Biochemist: How does a small helical binder hold on to a mostly helical surface where greasy side chains lie among polar and charged ones? The target is a GAF domain-containing protein from Sphingomonas, and the binder has 74 residues.

Target sequence: MGQIAYLQRWNALHETIARMQGAGSVEGAIEVVRETARHVTGAEGVTVIRRIGDEVAYIAEDAISPLWTGQQFPIERCISGLAILHNRPIVIPDIEHDARVPLNLYLSTFVRSMAMFPVGTPIPSAAIGAYWRSRHDIDGRSIMLLSALARALGTVLDILPATARARTEPPELRRAG

Starting binder: GEEEEELRELRRRIPSLRRLYAAIFEDAVAVARALAGGEEDAEEAERLIREFRPLVIPFFRLSVRREIRAYLAR

Structural biologist: It has to cover nonpolar groups without stranding polar ones. Initially, the binder's first helix lies against target M144, A148 and R151, and its second against target Y6, W10 and H14. All structures and binding outcomes here are computed predictions, not measurements.

Biochemist: What does Y21->H do to the starting binder, our baseline?

Structural biologist: It is predicted to bind much worse. Tyrosine hydrogen-bonds to target H14 and rests against target I17, whereas histidine keeps no steady contact and the pose shifts. The smaller, more polar ring probably cannot bridge those residues.

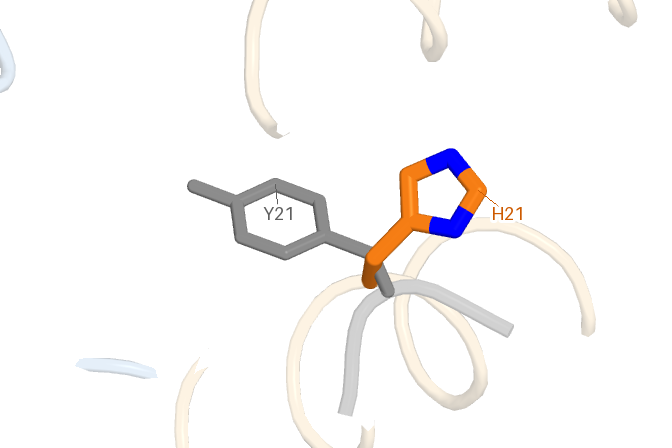
Y21->H, with the old binder overlaid on the new pose and no target residue near enough to draw; close-ups show old side chains in gray, new in orange and target residues in blue. The close-ups each come from a single predicted structure, whose polar contacts are dashed; the discussion ignores those that don't recur across predictions.

Biochemist: What about L17->I, I24->D, A28->K and F52->A together?

Structural biologist: The calculation strongly disfavors them and finds no reliable binding arrangement. In the baseline, I24 meets target A148 and R151, while A28 and F52 cover target M144. Adding charges and removing a ring plausibly spoils this nonpolar patch, though no single substitution can be blamed.

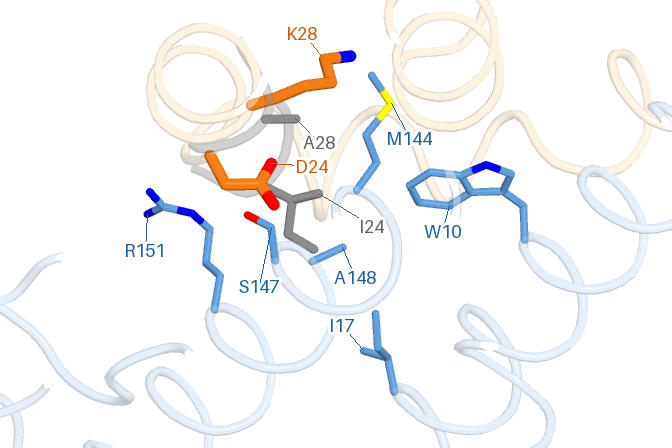
I24->D and A28->K beside target M144, A148 and R151.

Biochemist: And R13->E, L17->Q and L55->E?

Structural biologist: This candidate also underperforms badly in silico, leaving its placement uncertain. Binder R13 and L17 only graze target Q21, but L55 nestles against target Y6, L7 and W10. A carboxylate in that greasy spot is the likeliest culprit.

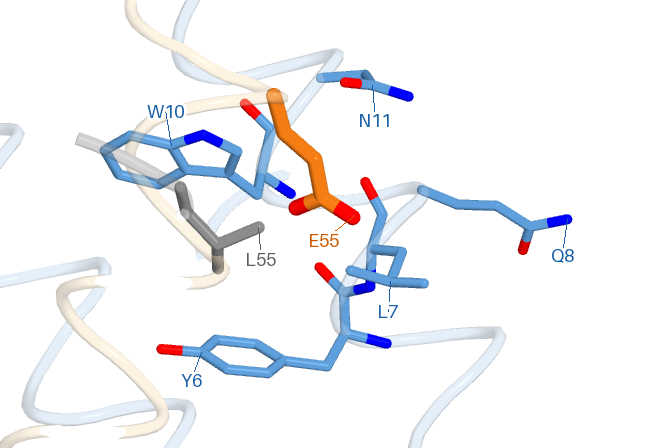
L55->E, overlaid on the earlier pose, near target Y6, L7 and W10.

Biochemist: How do P15->A, A32->M and L35->R fare?

Structural biologist: They are expected to enhance affinity, and become part of the baseline. Where alanine hardly reaches target M144, methionine covers target G140, I143 and M144. Arginine trades leucine's contact with target V91 for one with I143 and a hydrogen bond to the I138 backbone. Position 15 has no steady contact either way, though replacing proline may steady the helix. Any of the three could contribute.

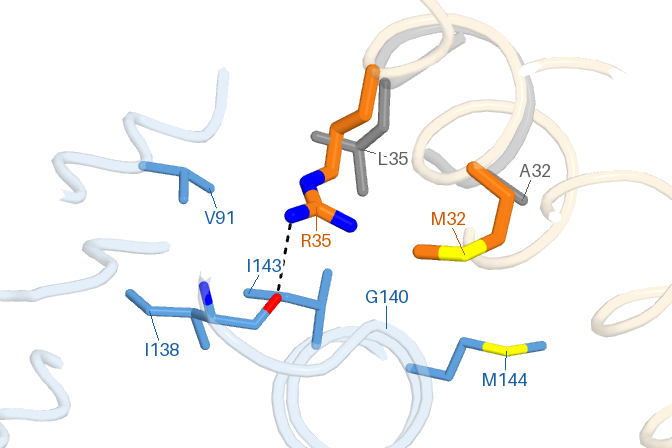
L35->R and A32->M among target V91, I138, G140, I143 and M144.

Biochemist: What happens with V31->L?

Structural biologist: It is predicted to be tolerated, with no clear gain, so the baseline stands. Leucine keeps valine's contact with target F117 and adds I143, but binder R35 loses its hold on target I138 and I143. The effects may cancel.

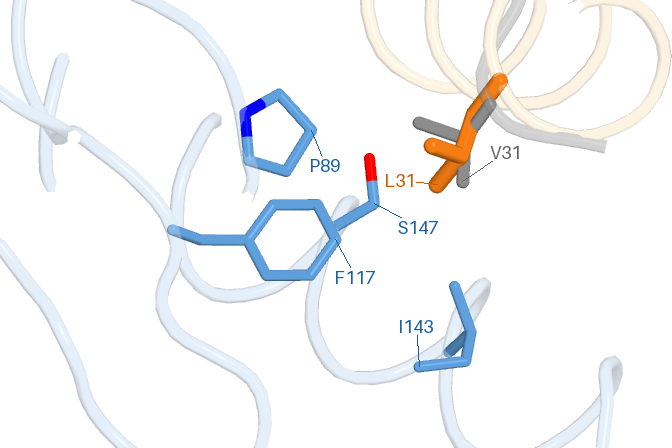
V31->L near target F117 and I143.

Biochemist: Take L20->Q, L48->K and R66->M.

Structural biologist: Together they are expected to reduce affinity sharply, and no dependable complex emerges. Baseline L20 lies against target R151 and A152, L48 against G140 and M144, and R66 against A18. Making both leucines polar probably sacrifices useful nonpolar burial.

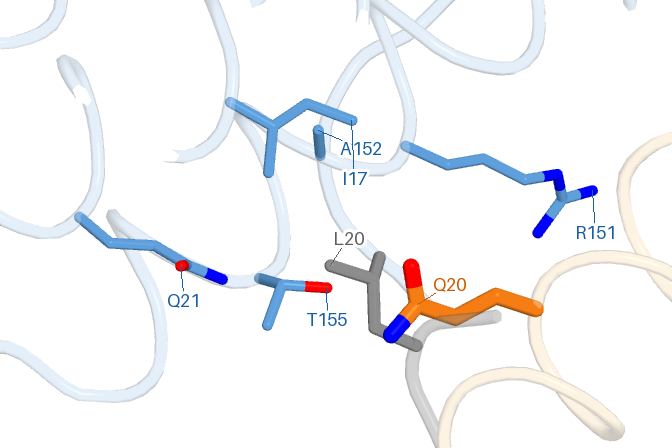
L20->Q near target I17, R151 and A152.

Biochemist: And R66->S?

Structural biologist: The calculation favors it, and serine joins the baseline. Arginine leans on target A18, while serine just brushes H14 and A18. The contacts do not explain the gain.

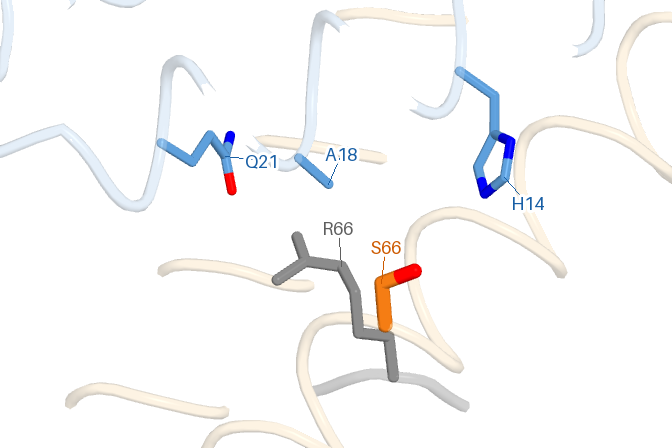
R66->S near target H14, A18 and Q21.

Biochemist: What comes of I24->L?

Structural biologist: It is predicted to be very damaging. Both isomers touch target W10 and A148, but the variant loses target R151 here and gains a backbone hydrogen bond to S147. Binder M32, R35 and L62 also lose contacts. Moving one branch point seems enough to reseat the helix, so shape appears to matter as well as greasiness.

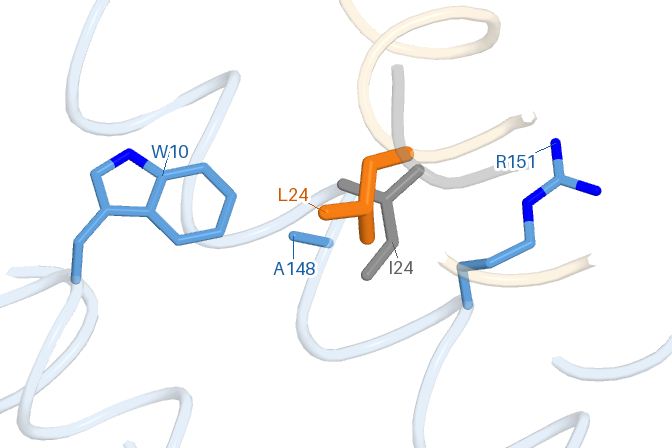
I24->L among target W10, A148 and R151.

Biochemist: What does V31->L do now that S66 is present?

Structural biologist: Predicted binding is again essentially unchanged, and valine stays. Leucine adds target I143 to F117, while binder R35 loses its hydrogen bond to target I138, a similar trade.

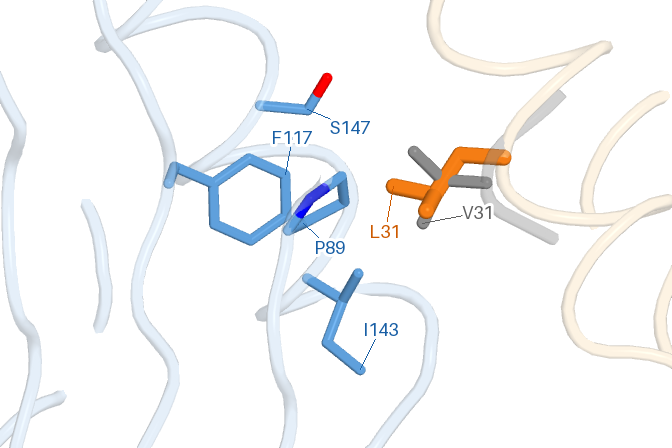
V31->L beside target P89, F117 and I143.

Biochemist: How about A28->L, L55->I and F59->T?

Structural biologist: That candidate is predicted to bind far worse. Position 28 extends from target M144 to G140 and I143, but position 55 keeps only target L7, losing Y6 and W10. Position 59 leaves target W10 and N11 for H14. Uncovering the tryptophan may be costly, or the bulkier residue 28 may displace the first helix, which loses several contacts.

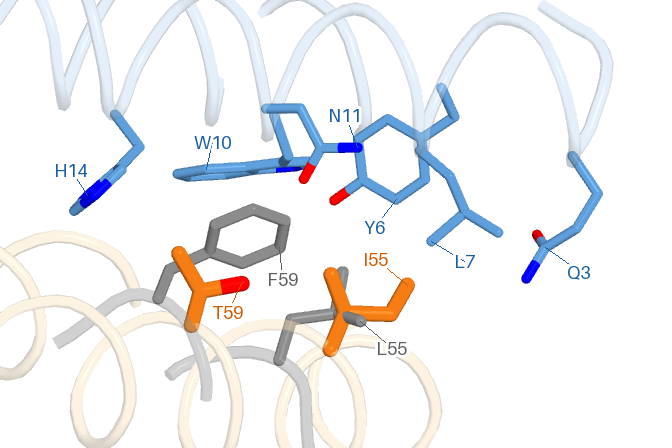
L55->I and F59->T near target Y6, L7, W10, N11 and H14.

Biochemist: And V31->L with R50->E, P58->Y and F59->Y?

Structural biologist: This set outperforms the baseline in silico, and all four carry forward. Y59 retains phenylalanine's contacts with target W10 and N11, adds H14, and hydrogen-bonds to N11. Binder V56 gains target W10, and binder S63 bonds to target H14. L31 again reaches target I143 as R35 lets go. Positions 50 and 58 make no steady contact, although removing proline may help the helix. Tyrosine's hydroxyl is an attractive explanation, but no candidate isolates it.

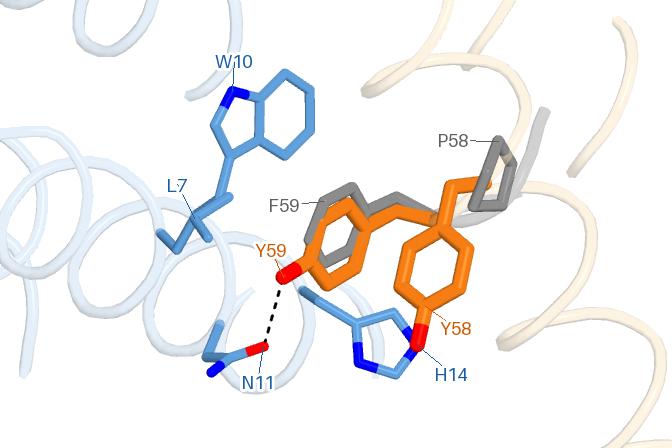
F59->Y and P58->Y with target L7, W10, N11 and H14.

Biochemist: What of A23->I, A28->S, R35->S and S63->N?

Structural biologist: They are heavily disfavored by the calculation, although the contacts change little. Position 23 still meets target R151, 28 still meets M144, and 63 keeps its hydrogen bond to H14 while adding some packing. Position 35 loses only glancing contacts with target V91 and I138. A hydroxyl against the methionine may be unwelcome, but the cause is unclear.

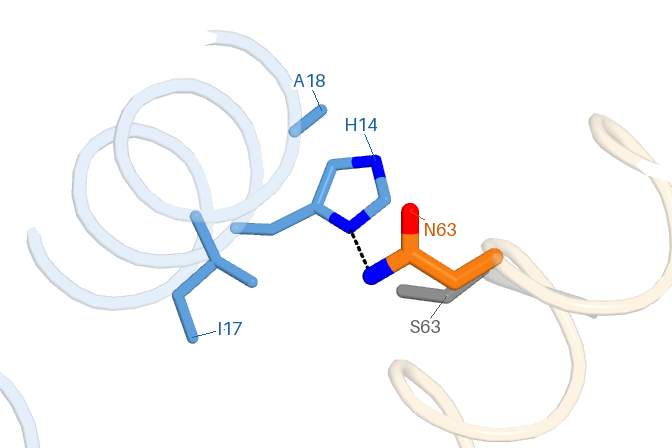
S63->N near target H14, I17 and A18.

Biochemist: How does Y21->I fare?

Structural biologist: It is expected to reduce affinity greatly. Isoleucine loses tyrosine's contact with target I17, and binder L48 parts from target M144. Since histidine also loses I17, this position seems to need tyrosine's size and shape, beyond simply being aromatic or nonpolar.

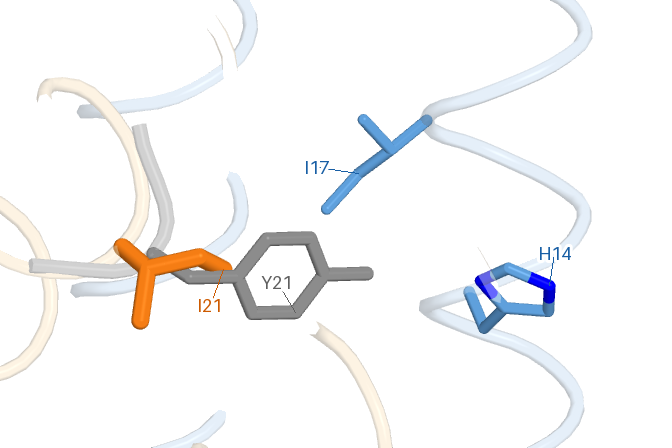
Y21->I near target H14 and I17.

Biochemist: And Y21->R, I24->V and L62->V?

Structural biologist: The combination is predicted to be severely damaging. Arginine, though long, also loses target I17. V24 keeps target A148 but loses R151, and V62 drops leucine's contact with target H14. Each removes a contact, so their shares cannot be separated.

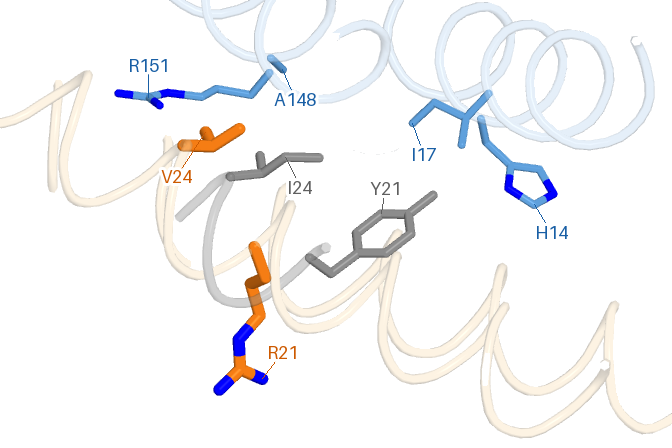
I24->V and Y21->R with target H14, I17, A148 and R151.

Biochemist: What about I24->W, E51->Y, L55->W and Y59->A?

Structural biologist: This candidate underperforms by a wide margin in silico, with no trustworthy docking geometry. The tryptophans may crowd the places where I24 meets target A148 and L55 meets target Y6 and W10. The other substitutions remove E51's salt bridge to target R141 and Y59's ring and hydroxyl.

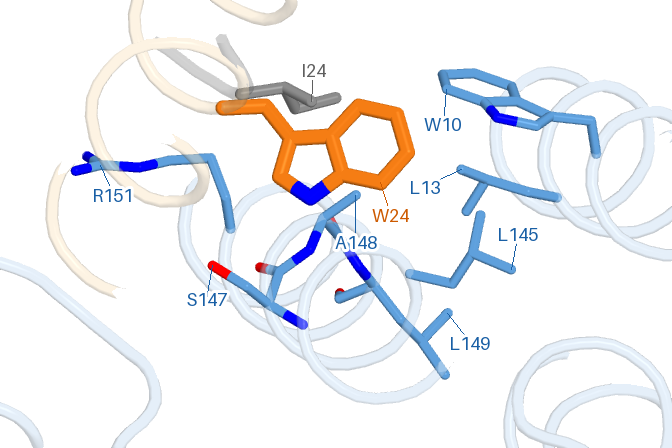
I24->W, overlaid on the earlier pose, near target W10, A148 and R151.

Biochemist: Which design comes out best overall?

Structural biologist: The one carrying P15->A, V31->L, A32->M, L35->R, R50->E, P58->Y, F59->Y and R66->S. It is predicted to bind far better than the start, with a confidently modelled interface.

Final binder: GEEEEELRELRRRIASLRRLYAAIFEDAVALMRARAGGEEDAEEAERLIEEFRPLVIYYFRLSVRSEIRAYLAR

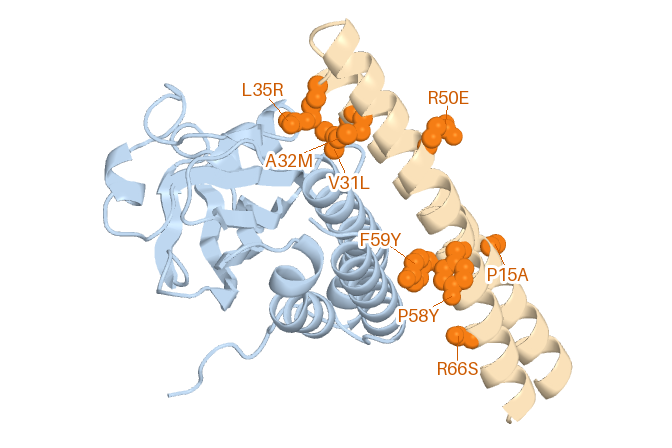
The final complex, with the target pale blue, the binder pale orange and side chains that differ from the start as orange spheres.

Biochemist: So what does this target want from a binder?

Structural biologist: The predictions favor a closely fitted nonpolar core with polar partners around it. The clearest preferences are binder Y21 against target I17, and binder I24 against target A148 and R151. Less directly, they favor binder A28, M32, L48 and F52 around target M144, binder L20 by target A152, and binder L55 against target Y6 and W10. Binder position 31 accepts valine or leucine beside target F117.

Around that core, the favored design pairs binder D27 and E51 with target R151 and R141. Binder Y59 covers target W10 and hydrogen-bonds to N11, while binder L62 and S63 engage target H14. At binder position 66, serine is preferred to arginine.

The predictions argue against replacing binder Y21 or I24, even conservatively. Combined substitutions also suggest avoiding charges or oversized rings in the core, and leaving target W10 uncovered.